# Side-chain substitutions in a minibinder against a Bacillaceae antibiotic biosynthesis monooxygenase

The site on this antibiotic biosynthesis monooxygenase from Bacillaceae posed a problem of mixed chemistry. Nonpolar side chains on its helices and strands lay among lysines, arginines and glutamates, so a binder had to cover hydrophobic surface while leaving nearby charges paired or exposed to water.

Target sequence: MIRVVCKAKLKPGVNIEEYLEIAREVVLETRKEKGCIMYTLHEDINDPSILTTLEEWEDEESINQHNKSKHILRMVPELRKLRESTEINLYKEVK

Starting 65-residue minibinder: GLSRREIFEIMRELARKLFDEESAEILIEVLEELAESEDPAEQRWFYEIYEDLKNNGGHLYDAFH

Here is the predicted structure of the unmutated complex.
């Protein structure tokens, strides 16, 4: 199992609800994918322009299939137009 | 070094080799738009996609998240 934290900082002045409308659709479609264990969207409690997905995937291949899917190739560009920066970190639990 | 147009041409060939036909065409449309962009964030993203395509065999770990 691989956990992912995808932290997006929105551009100054961006309509946050515009971003959320697209991001909610990404969440809905991503939860249907084989190998998606968890996929949740969160706002930073101090800065609503910082939006983060917390994710759990069965394996790296599941993440690769997600990133190559037609709906991601279509929707992520629209999210990226609204982001100032994106930081993605992948983790495995240390037991 | 290589121009953004030259890098786009490389990425178009990589996309067609690494993805099914429909997915490759979607990606190529995105890349063509980014190649012409004056937005610094989109320019950075263009190069992130290039690194993923070149180094990870089309695994888009960071670029399409």
């Amino acid at each position: 199992m691989i956990r992912v934290v995808c932290k997006a900082k929105l551009k100054p002045g961006v309509n946050i609800e515009e971003y959320l409308e697209i991001a909610r659709e990404v969440v809905l479609e991503t939860r249907k994918e084989k190998g998606c264990i968890m996929y949740t969207l969160h706002e930073d409690i101090n800065d609503p322009s910082i939006l983060t997905t917390l994710e759990e995937w069965e394996d790296e291949e599941s993440i690769n299939q997600h990133n190559k899917s037609k709906h991601i190739l279509r929707m992520v560009p629209e999210l990226r137009k609204l982001r100032e920066s994106t930081e993605i970190n992948l983790y495995k639990e240390v037991k | 070094g290589l121009s953004r147009r030259e890098i786009f041409e490389i990425m178009r060939e990589l996309a067609r080799k690494l993805f099914d036909e429909e997915s490759a065409e979607i990606l190529i449309e995105v890349l063509e738009e980014l190649a012409e962009s004056e937005d610094p964030a989109e320019q950075r993203w263009f190069y992130e996609i290039y690194e993923d395509l070149k180094n990870n065999g089309g695994h888009l770990y960071d670029a399409f998240h």

All structures and effects on binding were computed predictions, and none was measured. Each variant carried one substitution in the binder and was compared with the parent, meaning the best design up to that point. Only favorable substitutions were carried forward.

## p.Glu22Tyr

Glu22, in binder helix 2, lay against target Lys70 and formed salt bridges with it and with Arg74. Its replacement by tyrosine was computed to be strongly unfavorable. The variant could not be placed reliably on the target, possibly because a neutral ring could not replace the charge pairing that had positioned the helix.

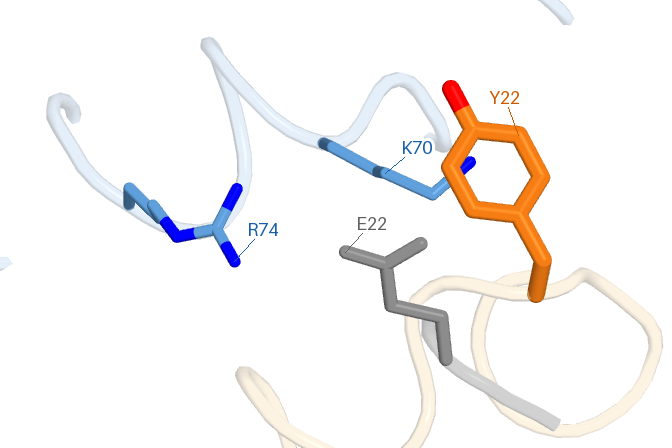
p.Glu22Tyr laid onto the parent's pose, with the old side chain gray, the new one orange, and target Lys70 and Arg74 blue. Dashes in these pictures mark polar contacts in a single prediction; some don't hold up in repeat predictions, and the text doesn't count them.

## p.Glu48Gln

In binder helix 3, Glu48 formed a salt bridge with target Arg80. Glutamine, its uncharged counterpart, made little computed difference. Gln48 only grazed Arg80, and the backbone hydrogen bond from binder Leu18 to target Lys68 disappeared, suggesting that neither interaction was essential.

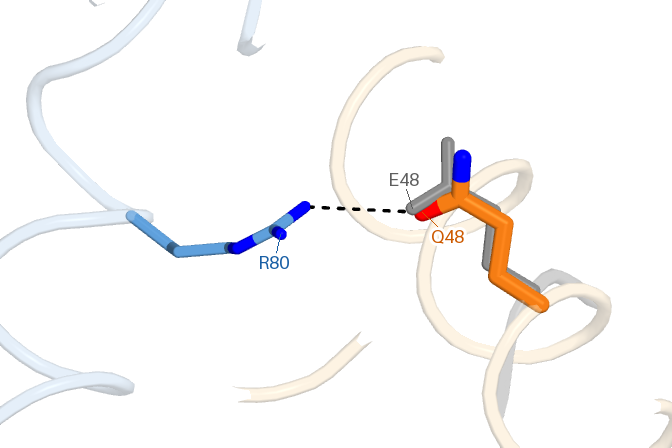
p.Glu48Gln beside target Arg80.

## p.Asp39Trp

The binder's loop residue Asp39 paired with target Lys11. Tryptophan here was computed to be unfavorable. It found no stable partner, and binder Arg44 lost its hydrogen bond to the backbone of target Glu84. The salt bridge had probably secured this edge of the interface.

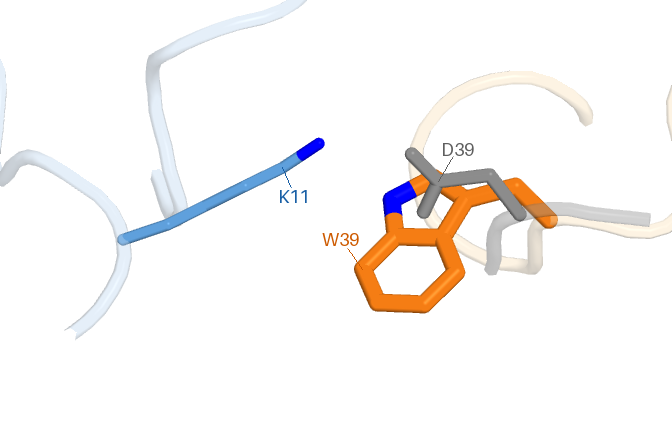
p.Asp39Trp with target Lys11.

## p.Ala41Arg

Ala41, in binder helix 3, made glancing contact with target Arg83 and Glu84. The computed effect of arginine was highly unfavorable. The binder shifted, leaving Arg41 just within reach of target Glu78. Binder Glu22 and Glu29 formed new salt bridges with target Lys68 and Lys70, respectively, while binder Leu18 and Phe19 lost contact with Lys68. A long cation may have fitted poorly near the target's Arg83.

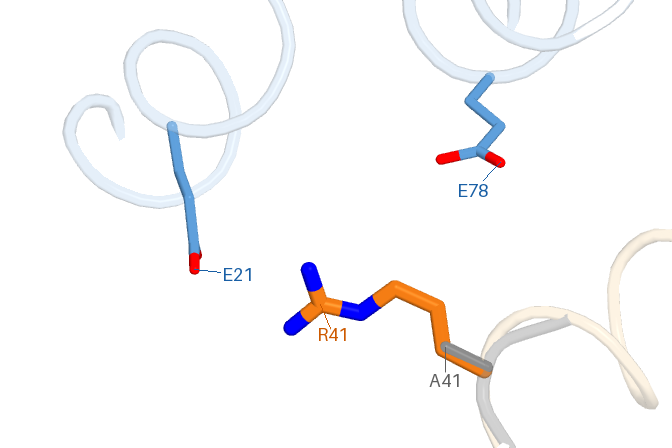
p.Ala41Arg with target Glu21 and Glu78, the old binder laid onto the new pose.

## p.Ile26Val

From binder helix 2, Ile26 rested against target Lys70, Leu73 and Arg74. Shortening it to valine was computed to be unfavorable. Val26 kept Leu73 and Arg74 but no longer reached Lys70, and new packing between binder Leu27 and target Leu73 apparently did not compensate.

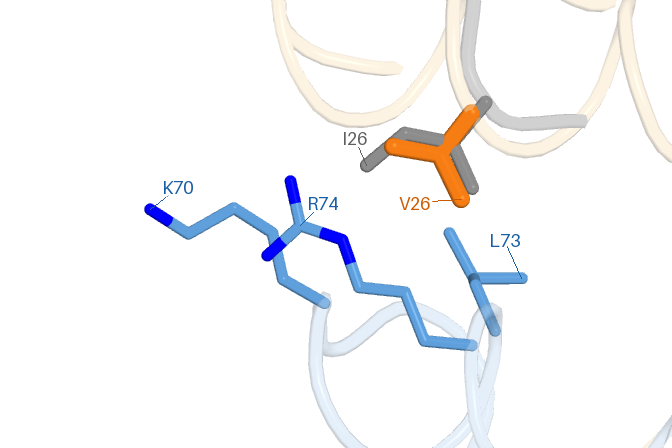
p.Ile26Val among target Lys70, Leu73 and Arg74.

## p.Ser23Tyr

Ser23, also in binder helix 2, only brushed target Lys68, Lys70 and Leu73. Tyrosine was computed to be very unfavorable. Its ring settled against Lys68 and Leu73, but the binder moved. Despite some new contacts, binder Leu18 and Phe19 lost their hold on target Lys68, and binder Glu22 its packing against Lys70. The ring seemed to fit only by displacing its neighbors.

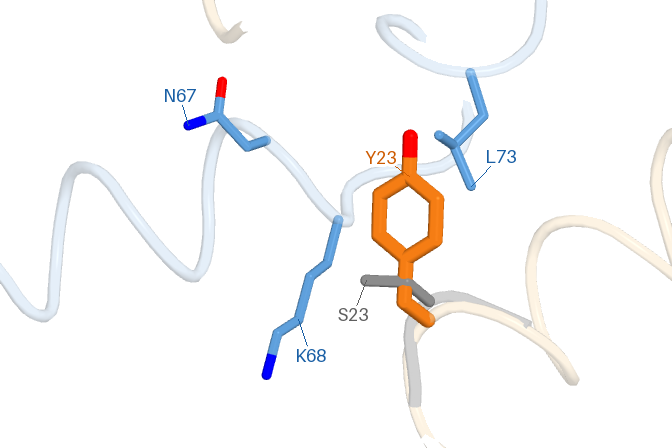
p.Ser23Tyr with target Asn67, Lys68 and Leu73, the old binder laid onto the new pose.

## p.Ser23Trp

The same lightly engaged serine was next exchanged for tryptophan, with an unfavorable computed result. Trp23 lay against target Lys68 and Leu73 and hydrogen-bonded to the Lys68 backbone. However, binder Glu22 and Ile26 lost their contacts with target Arg74, and binder Leu18 its bond to Lys68. Aromatic bulk again appeared to cost more than it added.

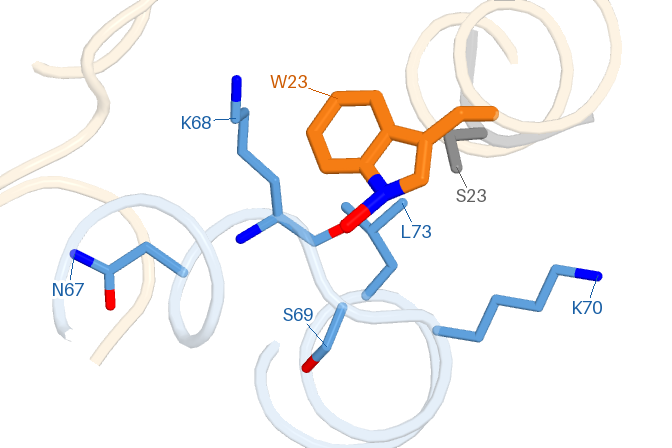
p.Ser23Trp with target Asn67, Lys68, Ser69, Lys70 and Leu73.

## p.Ile26Asp

Aspartate replaced binder Ile26, which had covered target Leu73 and adjoining Lys70 and Arg74. This was computed to be strongly unfavorable, and no dependable binding arrangement emerged. Despite the flanking positive charges, the position probably needed nonpolar bulk, since a carboxylate is costly to strip of water beside a leucine.

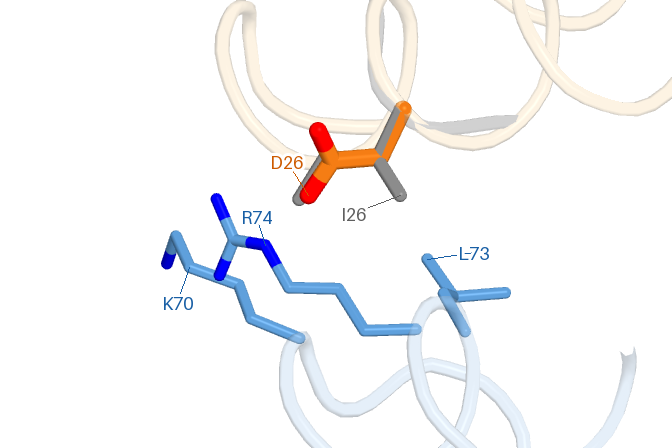
p.Ile26Asp laid onto the parent's pose, with target Lys70, Leu73 and Arg74.

## p.His65Tyr

The binder's terminal His65 touched target strand residues Cys6 and Ile88, hydrogen-bonded to Glu55 and Asn67, and made a backbone hydrogen bond with Arg83. Tyrosine was computed to be roughly neutral. It kept the Glu55 and Arg83 bonds, added a backbone bond with target Arg80 and extended the packing to Val4 and His66. These gains may have been offset by loss of the Asn67 hydrogen bond and of that between binder Arg44 and target Glu84.

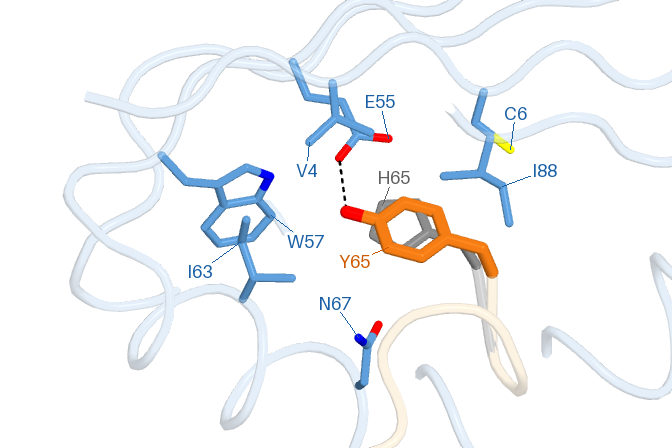
p.His65Tyr among target Val4, Cys6, Glu55, Trp57, Ile63, Asn67 and Ile88.

## p.Val30Ala

Val30, in binder helix 2, sat against target Pro77. Trimming it to alanine was computed to be favorable, and this variant became the parent. Ala30 still met Pro77, while target Arg80 gained a backbone hydrogen bond with binder His65 and lost its salt bridge with binder Glu48. The smaller side chain may have let the helix seat better against the rigid proline; alanine also suits helices better than valine does.

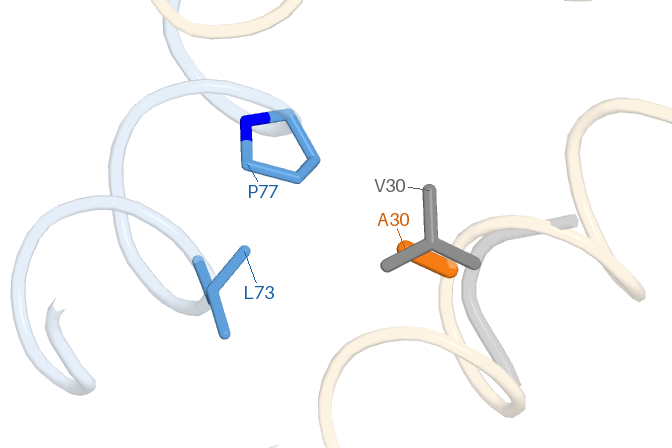
p.Val30Ala with target Leu73 and Pro77.

## p.Ala41Pro

In the new parent, binder Ala41 still skimmed target Arg83 and Glu84. Proline was computed to be unfavorable. It pressed against Glu84, and target Arg80 returned to binder Glu48, giving up its bond with His65. The constrained ring perhaps altered how the start of helix 3 sat.

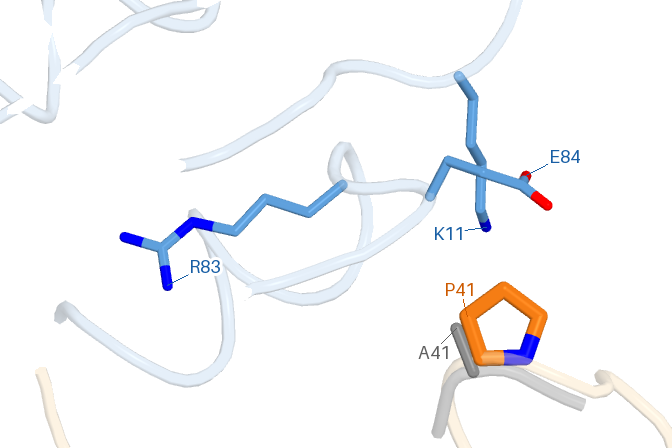
p.Ala41Pro with target Lys11, Arg83 and Glu84.

## p.Ser23Gln

Glutamine took the place of binder Ser23, at the fringe of target Lys68, Lys70 and Leu73. Predicted binding was essentially unchanged. Gln23 hydrogen-bonded to the Lys68 backbone and touched Leu73 without disturbing other contacts. Its flexibility probably let it fit where the rings had not, although it brought no net gain.

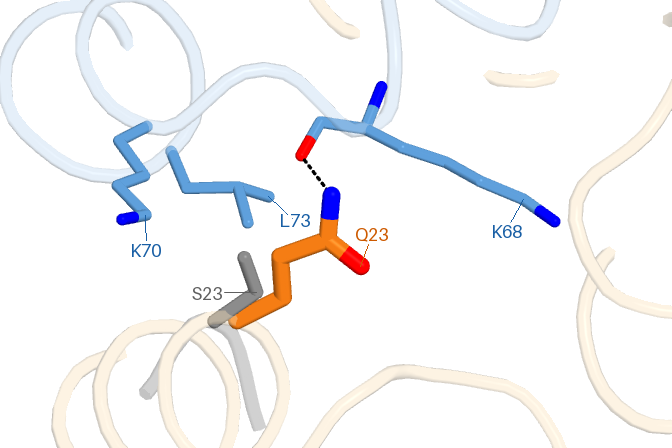
p.Ser23Gln beside target Lys68, Lys70 and Leu73.

## p.Glu33Arg

Glu33, in binder helix 2, formed a salt bridge with target Lys81 in this parent. Reversing its charge with arginine was computed to be favorable, giving a new parent that also retained Ala30. Arg33 lay against Lys81 despite their like charges, binder Glu42 gained contact with that lysine, and binder Asp62 lost its backbone bond with target Arg80. Added packing may have outweighed repulsion, but the contacts did not clearly explain the gain.

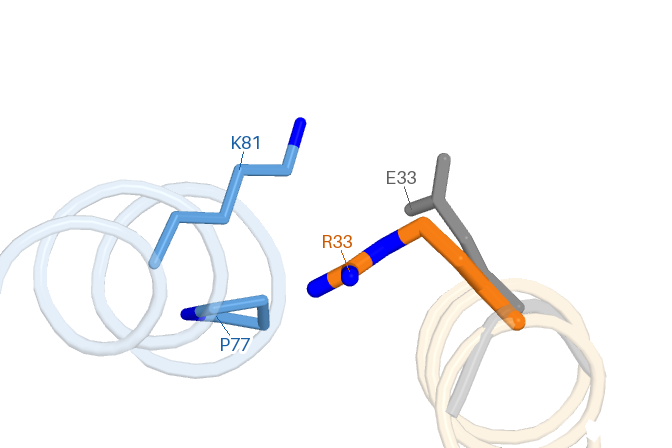
p.Glu33Arg with target Pro77 and Lys81.

## p.Asp20Pro

Asp20, in the binder loop before helix 2, had marginal contact with target Lys70. Introducing proline had an unfavorable computed effect. Pro20 made no lasting target contact. Binder Leu18 and Ser23 gained hydrogen bonds with target Lys68, but binder His59 lost its bond to target Asn64. Stiffening of the loop was a possible cause, which these mixed changes could not establish.

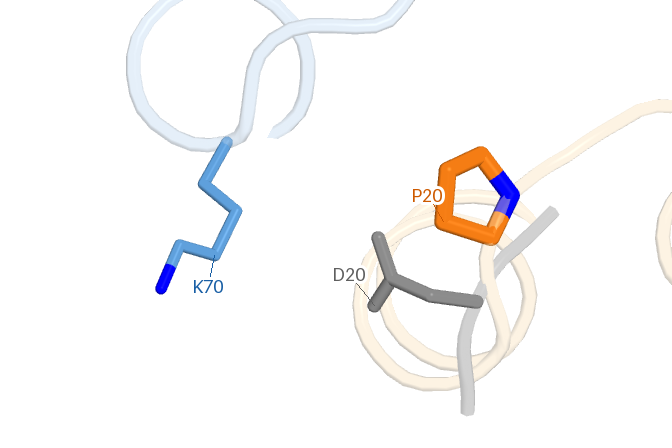
p.Asp20Pro near target Lys70.

## p.Glu22Trp

By this stage, binder Glu22 directed its packing and charge pairing to target Lys70. Tryptophan was computed to be unfavorable. The indole kept the packing without the salt bridge, and binder Tyr61 lost its backbone bond with target Asn67. As with tyrosine here, the missing negative charge was the likely cost.

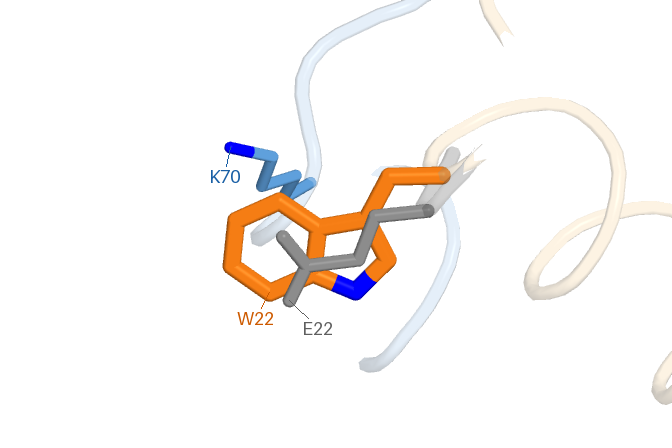
p.Glu22Trp beside target Lys70.

## p.Tyr61Ala

Tyr61, in the binder's terminal loop, held target Asn67 through a backbone hydrogen bond. Cutting it back to alanine was computed to be about neutral. Ala61 made the same bond, which suggested that the ring contributed little in this parent.

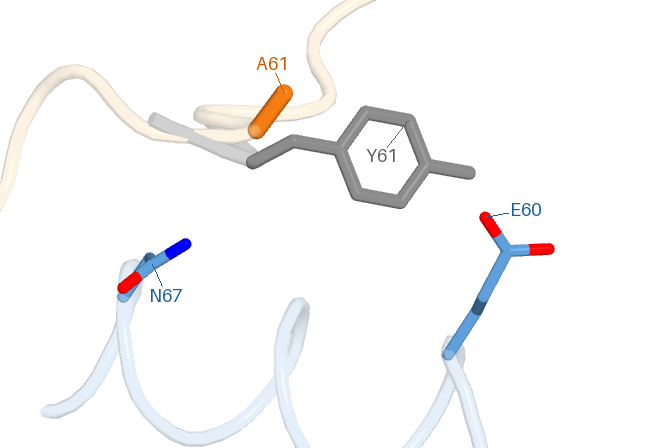
p.Tyr61Ala with target Glu60 and Asn67.

## p.Asp62Leu

The next binder residue, Asp62, scarcely reached target Arg80, Ile88 and Leu90. Leucine left computed binding much as it was. Leu62 only grazed Arg80 and Ile88, while binder Leu18 regained its bond with target Lys68 and binder His59 lost its bond to target Asn64. The side chain presumably buried too little surface to benefit from being hydrophobic.

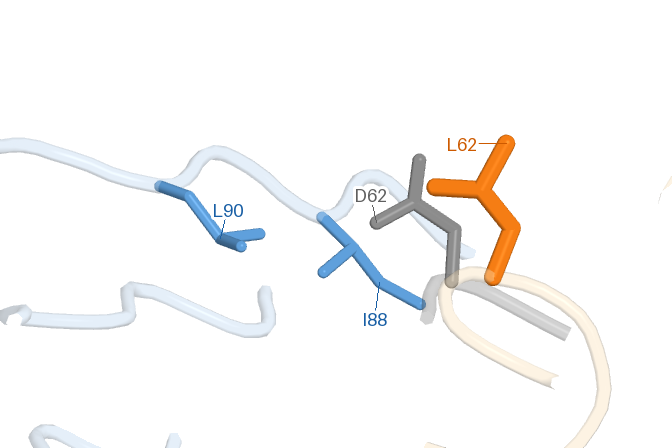
p.Asp62Leu with target Ile88 and Leu90.

## The design carrying p.Val30Ala and p.Glu33Arg

The best design combined p.Val30Ala with p.Glu33Arg. It was computed to be far more favorable than the starting design, and its interface was predicted with confidence.

Final sequence: GLSRREIFEIMRELARKLFDEESAEILIEALERLAESEDPAEQRWFYEIYEDLKNNGGHLYDAFH

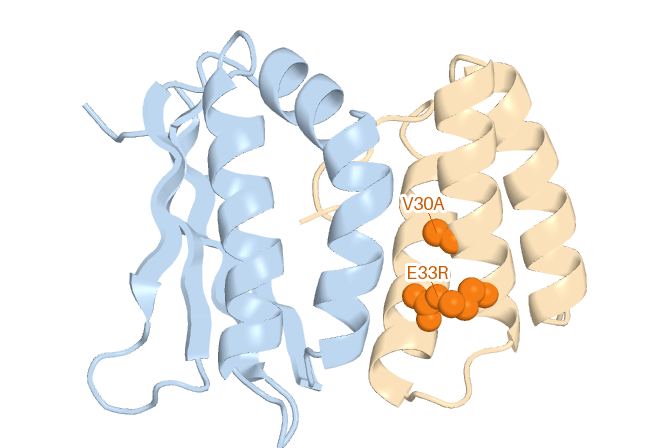
The final complex, with the target pale blue, the binder pale orange, and the side chains from p.Val30Ala and p.Glu33Arg as orange spheres.

Along binder helix 2, the predictions favored an acid at position 22 for target Lys70, isoleucine at 26 over target Leu73, and a small residue at 30 against target Pro77. At 33 they preferred arginine to glutamate beside target Lys81, contrary to simple charge matching. Beyond that helix, they favored aspartate at 39 for target Lys11 and alanine at 41 beside target Glu84.

The modelled interface also rested on binder positions that were never varied: Phe19 against target Lys68, Arg44 bonded to the target's Glu84 backbone, and the aromatic Trp45 and Phe64 around target Val76 and Pro77. The terminal loop supplied backbone hydrogen bonds and placed a polar ring at 65, either histidine or tyrosine, against the target's strands. Binder positions 48, 61 and 62 tolerated the substitutions tried.

The predictions argued against aromatic rings at binder positions 22 and 23, a shorter or acidic side chain at 26, tryptophan at 39, arginine at 41, and proline at 20 or 41.